An isoleucine on one strand of thiamine biosynthesis protein S, from Rhodymeniophycidae, sits at the heart of the site considered here, with glutamates and a phenylalanine nearby. This protein is the target, and the binder is a helical minibinder of 92 residues. Every structure and binding effect described here is computed, with nothing measured.

Target sequence: MKYNIVFVNGQAFNCYQSMCLKDLLIYLNFDTNLVAVEYNKEIINSSFFDAVILKSQDCIEVITIAGGG

Starting binder: PNSVPNQTPEQLRPAVGRIGERAIETLEDAGADESDVEELRRIYRARDYETMARRGAEVIERAIREKGLTEARPKLEMLAIMLRALLAQLLQ

A model of the two together, with the target as the first chain:
Amino acid sequence: MKYNIVFVNGQAFNCYQSMCLKDLLIYLNFDTNLVAVEYNKEIINSSFFDAVILKSQDCIEVITIAGGG
Amino acid sequence: PNSVPNQTPEQLRPAVGRIGERAIETLEDAGADESDVEELRRIYRARDYETMARRGAEVIERAIREKGLTEARPKLEMLAIMLRALLAQLLQ
């Protein structure tokens, strides 16, 4: 079984091969409706989270942009 | 899992540093005024994360307003949003 190592907010995580960005965000307990994401220096709109397939050494910044409540 | 969302100042401050550095690079590549870029670089080197989150967002928003920066604008707008969100979390 092969794993990729990706970096989320500066921390390394092992992820299963062919895992998409959306799956990783859910796994890390982010609300995918409430985050801003920079994937490898590119801002990724939430409509593309399930189309981005993670690769080893990917660098991801995930910031919760929580609204009011 | 061992995942840790950005929830404590110890976790949030490095995130401000990384997003702030990206903002500096994006502003420089977009042709923003060198004085604005250097101000943010000085804040980055001082590790003044609260000021970086506040000033980084303000500088970005002003640069867009004054210079347009059309090609970089969508990325810059999101970086400013990210910095303001980090600031709000730091101030909790």

All replacements are in the binder. Each variant is made from, and compared with, the best design so far, called the current lead.

Does p.Pro5Ile cost us anything in binding? Pro5, in the binder's first helix, rests against the target's Phe30.

Prediction: Yes, a great deal of binding is lost. The variant has no reliable placement on the target. Proline's ring may help shape the start of this binder, though the contacts do not establish a cause.

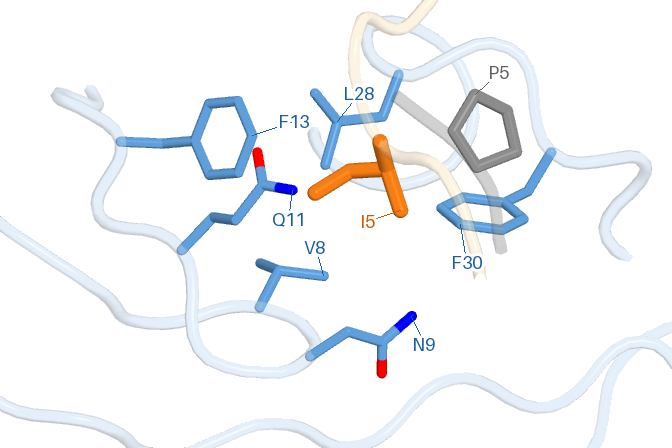
The p.Pro5Ile site near target Leu28 and Phe30, with the old side chain gray, the new one orange and target residues blue. Only one of the repeated predictions is pictured each time, with dashes for its possible hydrogen bonds; some don't hold up in repeat predictions, and the text doesn't count them.

Should I expect p.Glu21Arg to boost binding? Glu21, in the second helix, makes no lasting contact with the target.

Prediction: No, expect essentially no change. Arginine also stays clear of the target, which probably explains why reversing the charge matters so little. The starting design remains the current lead.

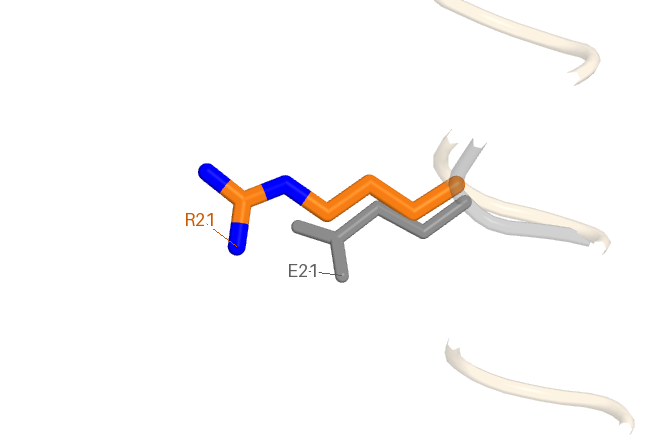
The p.Glu21Arg site, with no target residue close enough to draw.

Does p.Leu79Met retain, exceed or fall short of the current lead's binding? Leu79 lies in the fifth helix and has no regular partner on the target.

Prediction: It falls far short, and the complex becomes uncertain. No lost contact explains this. Leucine may support the binder's own helix packing in a way that the more flexible methionine does not.

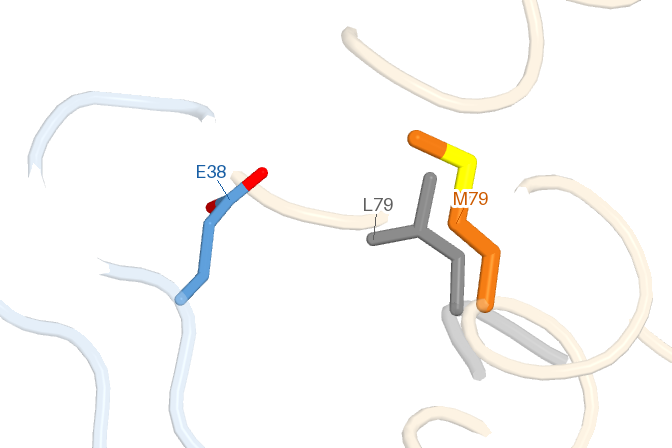
The p.Leu79Met site beside target Glu38.

Which binds more tightly, the p.Ile81Trp variant or the current lead? Ile81, in the fifth helix, leans on the target's Ile65.

Prediction: The current lead, by a wide margin. No dependable binding arrangement emerges for the variant. A large, rigid indole may fit poorly where two aliphatic side chains meet.

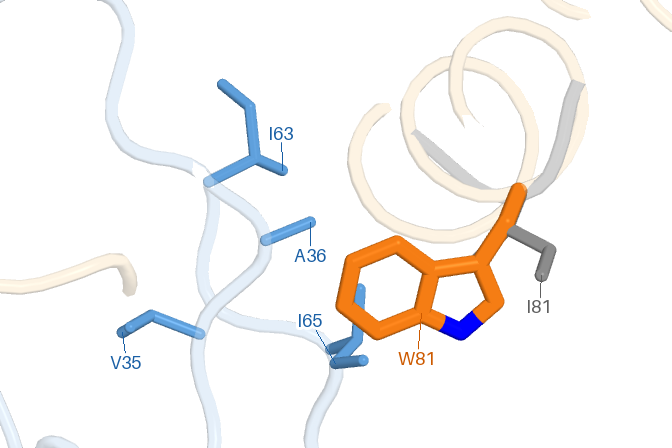
The p.Ile81Trp site with target Ala36, Ile63 and Ile65.

Would p.Arg18Asn with p.Lys75Ala disrupt binding? Arg18, in the second helix, lies against the target's Glu61 and forms a salt bridge with it. Lys75, in the fifth, just grazes target Lys41 and Ile43.

Prediction: Yes, severely, leaving the binder's position in doubt. Short, neutral asparagine cannot reproduce the salt bridge, which is a plausible cause, but the alanine may contribute too.

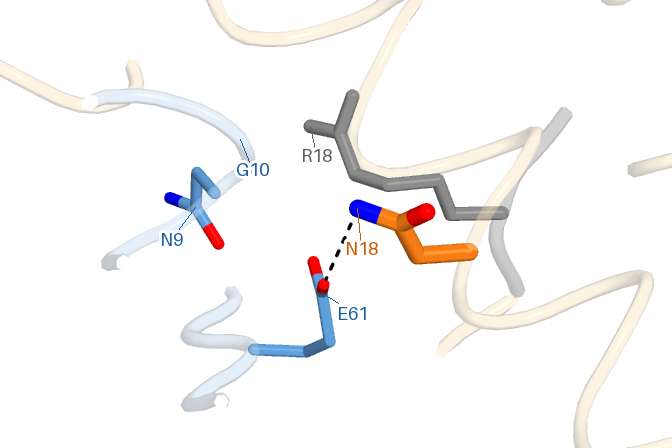
The p.Arg18Asn site with target Asn9, Gly10 and Glu61.

Does p.Arg22Gln with p.Leu86Phe raise binding? Arg22, in the second helix, forms a salt bridge with the target's Glu38 while lying against its like-charged Lys41. Leu86, in the fifth, touches target Ile63.

Prediction: It doesn't; it lowers it sharply, with no trustworthy complex. Glutamine gives up the charge pairing, and phenylalanine brings a stiff ring to a close contact. Either could be responsible.

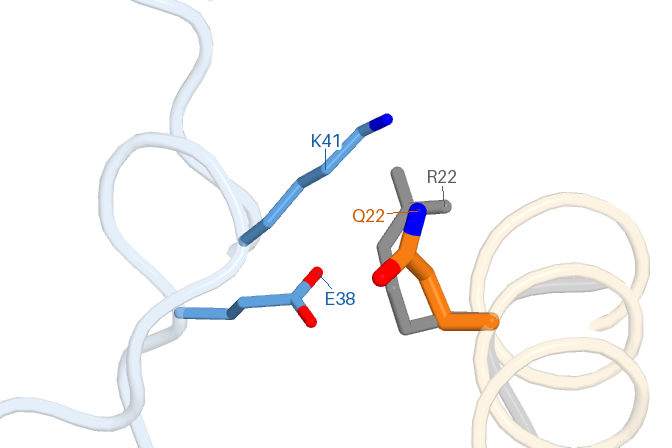
The p.Arg22Gln site with target Glu38 and Lys41.

Is there a binding cost to p.Leu86Met, which alters only that leucine against the target's Ile63?

Prediction: No, there is a large gain. Met86 still meets Ile63, while binder Met82 now reaches target Val37 and Glu61, and binder Pro5 reaches target Asn29. Binder Gln89 loses its hydrogen bond to the backbone of target Thr64. An unbranched, flexible side chain probably lets the helix settle more snugly against the strands. This variant becomes the current lead.

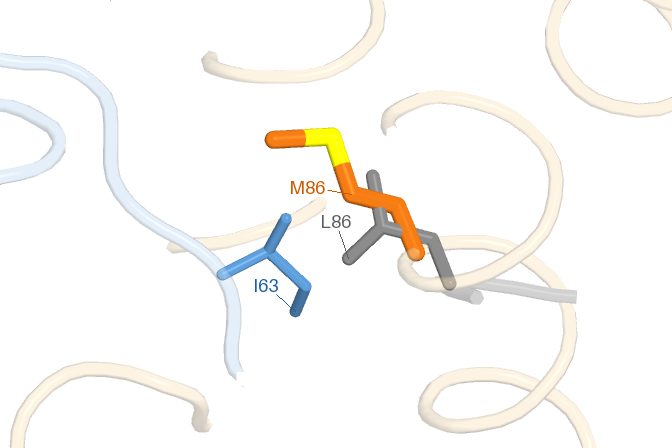
The p.Leu86Met site beside target Ile63.

Should I expect a boost from p.Gln7Tyr? Gln7, in the first helix, touches the target's Phe30 and Ile63 and hydrogen bonds to the backbone of its Thr64.

Prediction: No, expect a steep decline. Tyr7 hydrogen bonds to target Asn9 and Glu61 and lies against Asn9 and Ile63, but the Thr64 bond and Phe30 contact are gone. Binder Pro5, Asn6 and Arg18 also lose their packing on target Asn29, Phe30 and Glu61, respectively. The ring seems to disturb its neighbours more than its new bonds can repay.

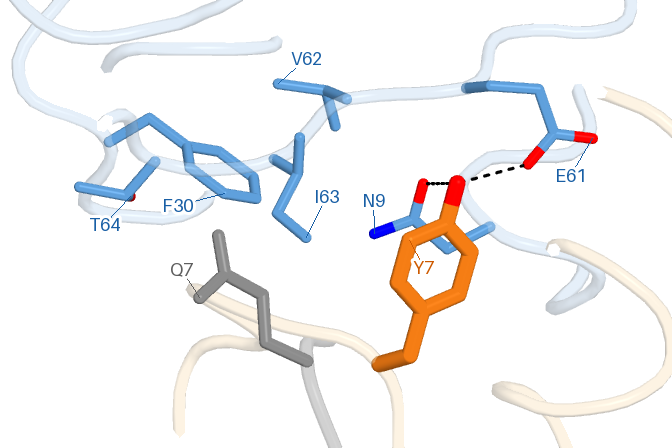
The p.Gln7Tyr site with target Asn9, Phe30, Glu61, Ile63 and Thr64.

Does p.Pro5Thr with p.Ala85Thr match, exceed or fall short of the current lead? Pro5 now rests on the target's Leu28 and Asn29, and Ala85, in the fifth helix, on its Ile63.

Prediction: It falls well short, with no clear docking position. Threonine at 85 puts a branched, polar group into a close hydrophobic contact and favors a helix less than alanine does. Its effect cannot be separated from the loss of proline.

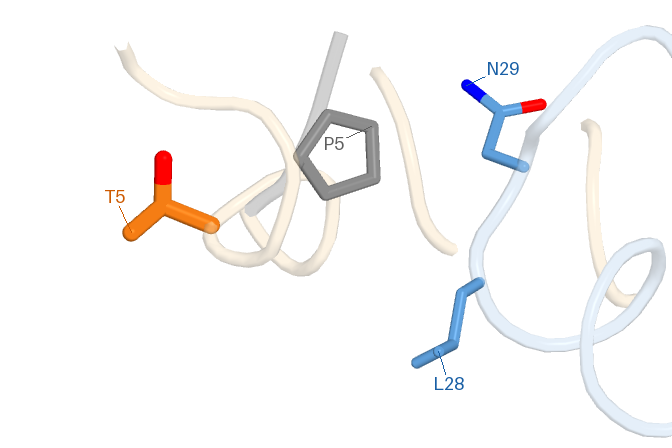
The p.Pro5Thr site with target Leu28 and Asn29.

Which holds the target more tightly, the current lead or a variant with p.Ile81Val and p.Ala85Ser? The original residues, a helical turn apart, touch target Ile65 and Ile63, respectively.

Prediction: The current lead, by far. The variant cannot be placed with assurance. Valine shortens one side chain and serine makes the other polar, so together they may weaken the hydrophobic face of the fifth helix.

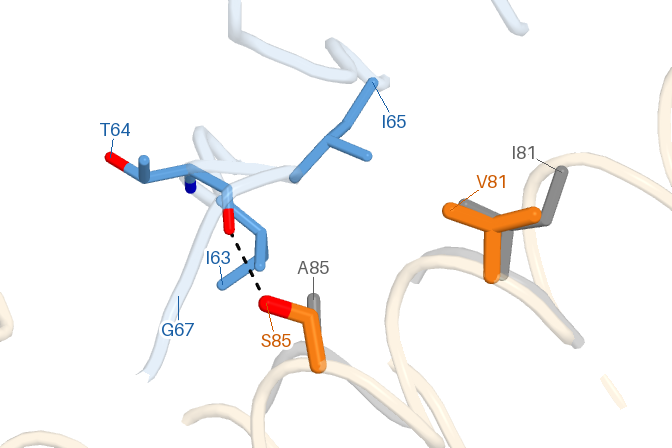
The p.Ile81Val and p.Ala85Ser sites with target Ile63, Thr64 and Ile65.

Would p.Pro5Ile with p.Gln89Arg disrupt binding? Pro5 contacts the target's Leu28 and Asn29, while Gln89, late in the fifth helix, only brushes its Ile63.

Prediction: No, it enhances binding. Ile5 lightly touches target Gln11, and Arg89 skims target Ile63 and Thr64, which hardly explains the gain. Since p.Pro5Ile alone fares badly in the starting design, its effect may depend on Met86, or Arg89 may outweigh it. Both replacements pass into the current lead.

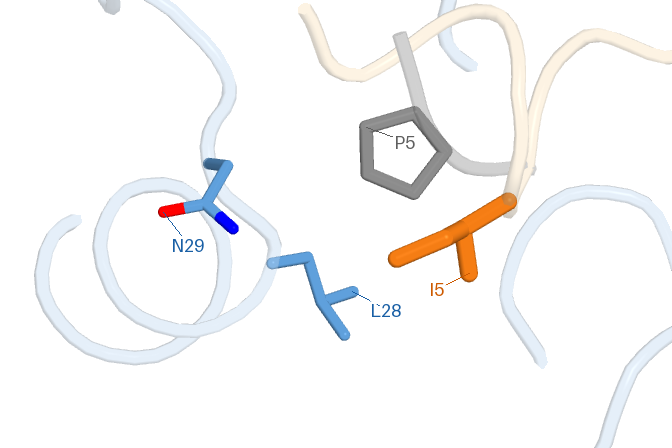
The p.Pro5Ile site with target Leu28 and Asn29.

Is binding raised by p.Arg22Pro with p.Lys75Thr? Arg22 still pairs with the target's Glu38. Lys75 now forms a salt bridge with target Glu42 and a hydrogen bond to the backbone of target Lys41.

Prediction: It isn't; it drops heavily, and the complex is poorly defined. The pair removes two positive charges that face glutamates, and proline may also distort the second helix. The share due to each is unknown.

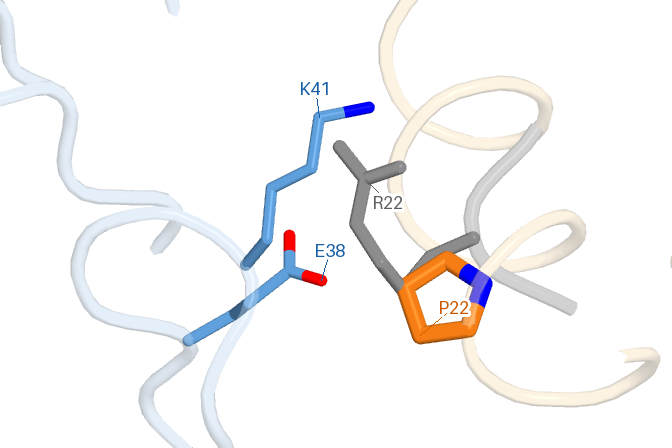
The p.Arg22Pro site with target Glu38 and Lys41.

Do p.Asn6Tyr and p.Met78Gly together cost us any binding? Asn6, in the first helix, touches the target's Phe30 and makes a backbone hydrogen bond with its Asn9. Met78, in the fifth, covers target Ala36 and Ile43.

Prediction: No, binding improves. Tyr6 keeps the backbone bond and nestles among target Val8, Gln11, Leu28 and Phe30. Gly78 scarcely reaches target Ile43, but binder Met82 adds a contact with target Glu38. An aromatic ring suits that largely hydrophobic hollow, and glycine may let the fifth helix approach more closely, though neither is tested alone. The current lead takes on both.

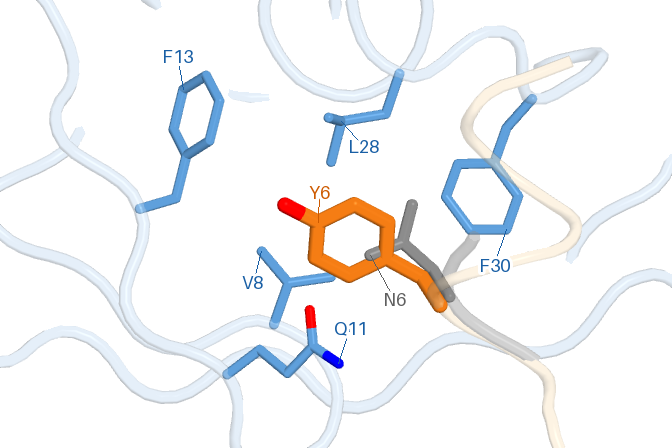
The p.Asn6Tyr site with target Val8, Gln11, Phe13, Leu28 and Phe30.

Should I expect p.Gln7Tyr with p.Ala85Gly to boost binding? Gln7 touches the target's Phe30 and Ile63 and now hydrogen bonds to both the backbone and side chain of its Thr64. Ala85 sits against target Ile63.

Prediction: No, expect a major decline, with no settled binding position. Tyrosine at 7 already does poorly alone in an earlier design, so it may suffice here. Glycine also removes the methyl group facing Ile63 and could loosen the helix.

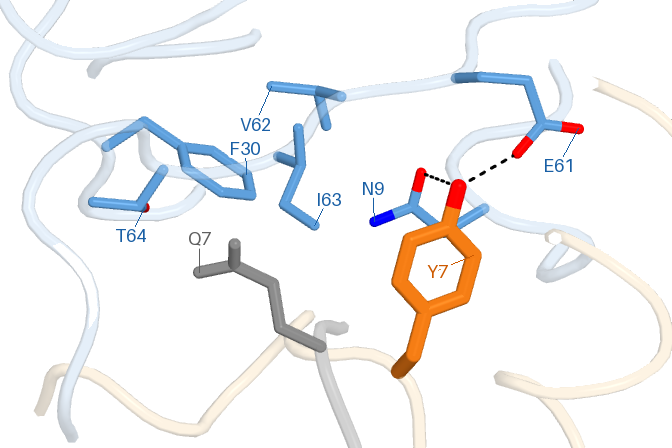
The p.Gln7Tyr site with target Phe30, Ile63 and Thr64.

Does p.Asn2Arg with p.Ser3Pro retain, exceed or fall short of the current lead's binding? Early in the first helix, Asn2 grazes the target's Asn29 and Ser3 lies on its Phe30.

Prediction: It falls short. Arg2 brushes target Asn29, Pro3 brushes target Leu28 and Asn29, and binder Arg18 gains a hydrogen bond to the backbone of target Asn9. However, binder Tyr6 loses its bond with Asn9 and its packing on Leu28 and Phe30. The pair appears to shift the first helix and unseat the tyrosine.

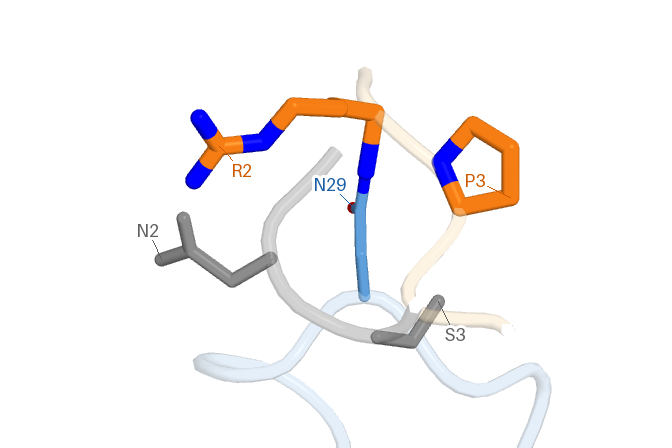
The p.Asn2Arg and p.Ser3Pro sites with target Asn29.

Which binds more tightly, the current lead or the p.Arg22Tyr variant? Arg22 forms its salt bridge with the target's Glu38, alongside target Lys41.

Prediction: The current lead, by a long way. The variant finds no convincing seat on the target. This replacement isolates position 22, and like glutamine and proline, tyrosine lacks a positive charge. Pairing with Glu38 probably matters more than any repulsion from Lys41.

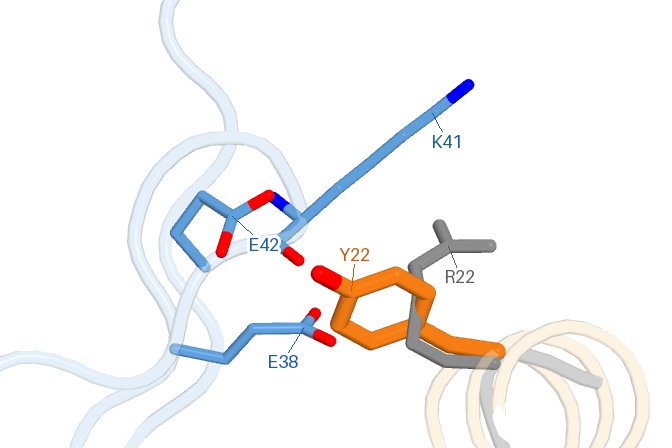
The p.Arg22Tyr site with target Glu38, Lys41 and Glu42.

Would p.Ile19Tyr disrupt binding? Ile19, in the second helix between Arg18 and Arg22, presses against the target's Glu38 and Glu61.

Prediction: Yes, badly, and the binding arrangement is left unresolved. A long aromatic side chain may crowd the two glutamates and interfere with the salt bridges on either side.

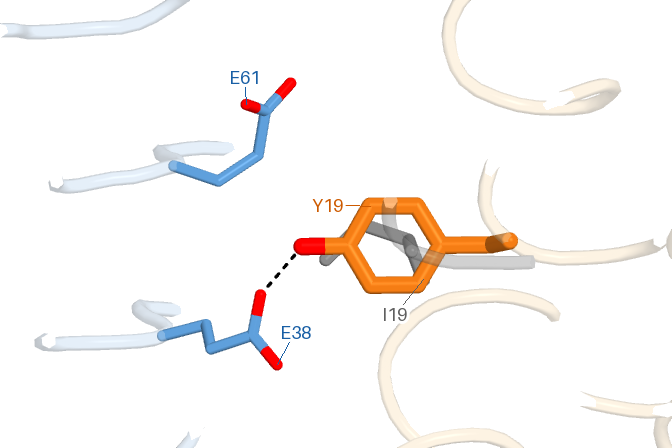
The p.Ile19Tyr site with target Glu38 and Glu61.

Does p.Pro1Leu with p.Leu12His raise binding? Pro1, at the binder's amino terminus, touches the target's Asn29, and Leu12, in the second helix, touches its Ile63.

Prediction: It doesn't; it lowers it greatly, with no credible docking. A polar histidine seems a poor partner for Ile63, although the change at the terminus cannot be excluded as a cause.

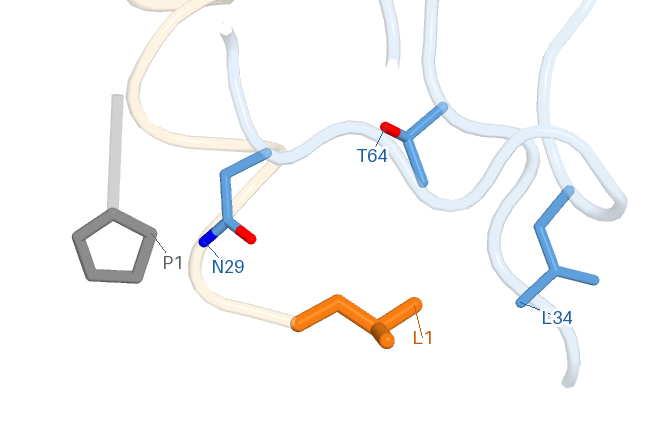
The p.Pro1Leu site with target Asn29, Leu34 and Thr64.

Does p.Ile19Trp with p.Ala85Ile cost us anything? Ile19 contacts the target's Glu38 and Glu61, and Ala85 contacts its Ile63.

Prediction: Yes, the loss is large, and the binder's placement is unreliable. Both replacements add bulk where the surfaces already meet. Crowding at 19 would agree with the tyrosine result, but either change could be to blame.

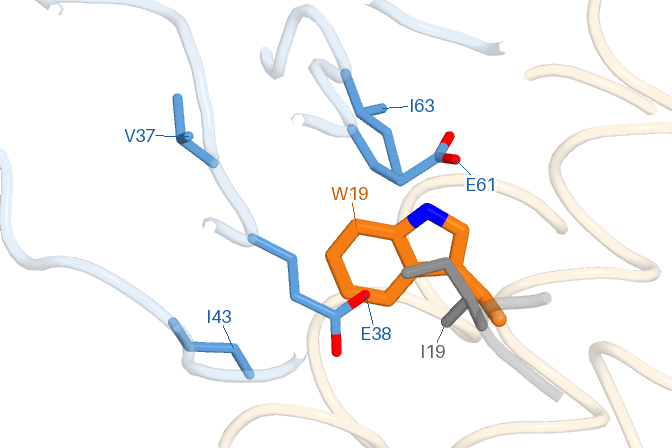
The p.Ile19Trp site with target Val37, Glu38, Ile43, Glu61 and Ile63.

The best design overall carries p.Pro5Ile, p.Asn6Tyr, p.Met78Gly, p.Leu86Met and p.Gln89Arg. It is predicted to bind far better than the starting design, and its interface is modelled with confidence.

Final binder: PNSVIYQTPEQLRPAVGRIGERAIETLEDAGADESDVEELRRIYRARDYETMARRGAEVIERAIREKGLTEARPKLEGLAIMLRAMLARLLQ

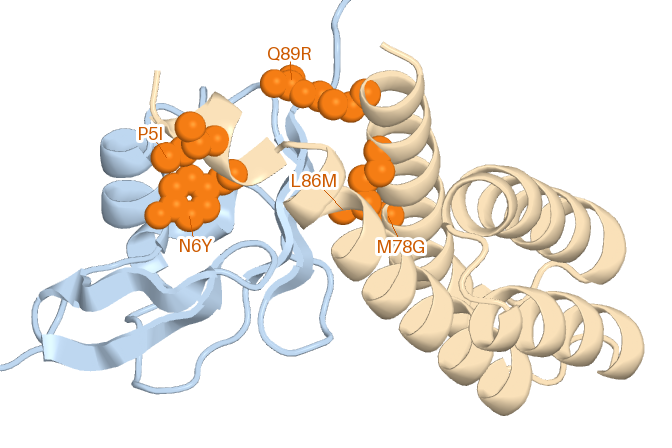
The whole final complex, with the target pale blue, the binder pale orange and side chains that differ from the start as orange spheres.

What does this target want from a binder?

The predictions favor close, mostly aliphatic packing around the target's Ile63, supplied by binder Leu12, Met82, Ala85 and Met86, with Arg89 alongside and Ile81 against target Ile65. Flexible methionine at 86 is the clearest single gain. Alanine appears best left at 85, though every alternative there comes with a second replacement.

Along the target's acidic edge, they favor long, positive side chains: binder Arg18 for Glu61, Arg22 for Glu38 and Lys75 for Glu42, with the evidence firmest for Arg22. In the first helix, they favor an aromatic residue at 6 against target Val8, Leu28 and Phe30, a gain seen together with Gly78, and a glutamine at 7 to hydrogen bond with target Thr64.

They argue against large rings at binder positions 7, 19 and 81, against removing the salt bridges, and against changes near the amino terminus that dislodge Tyr6. Leu79, which touches target Ile43 in the final design, is also best kept, since even a conservative replacement there is predicted to be costly.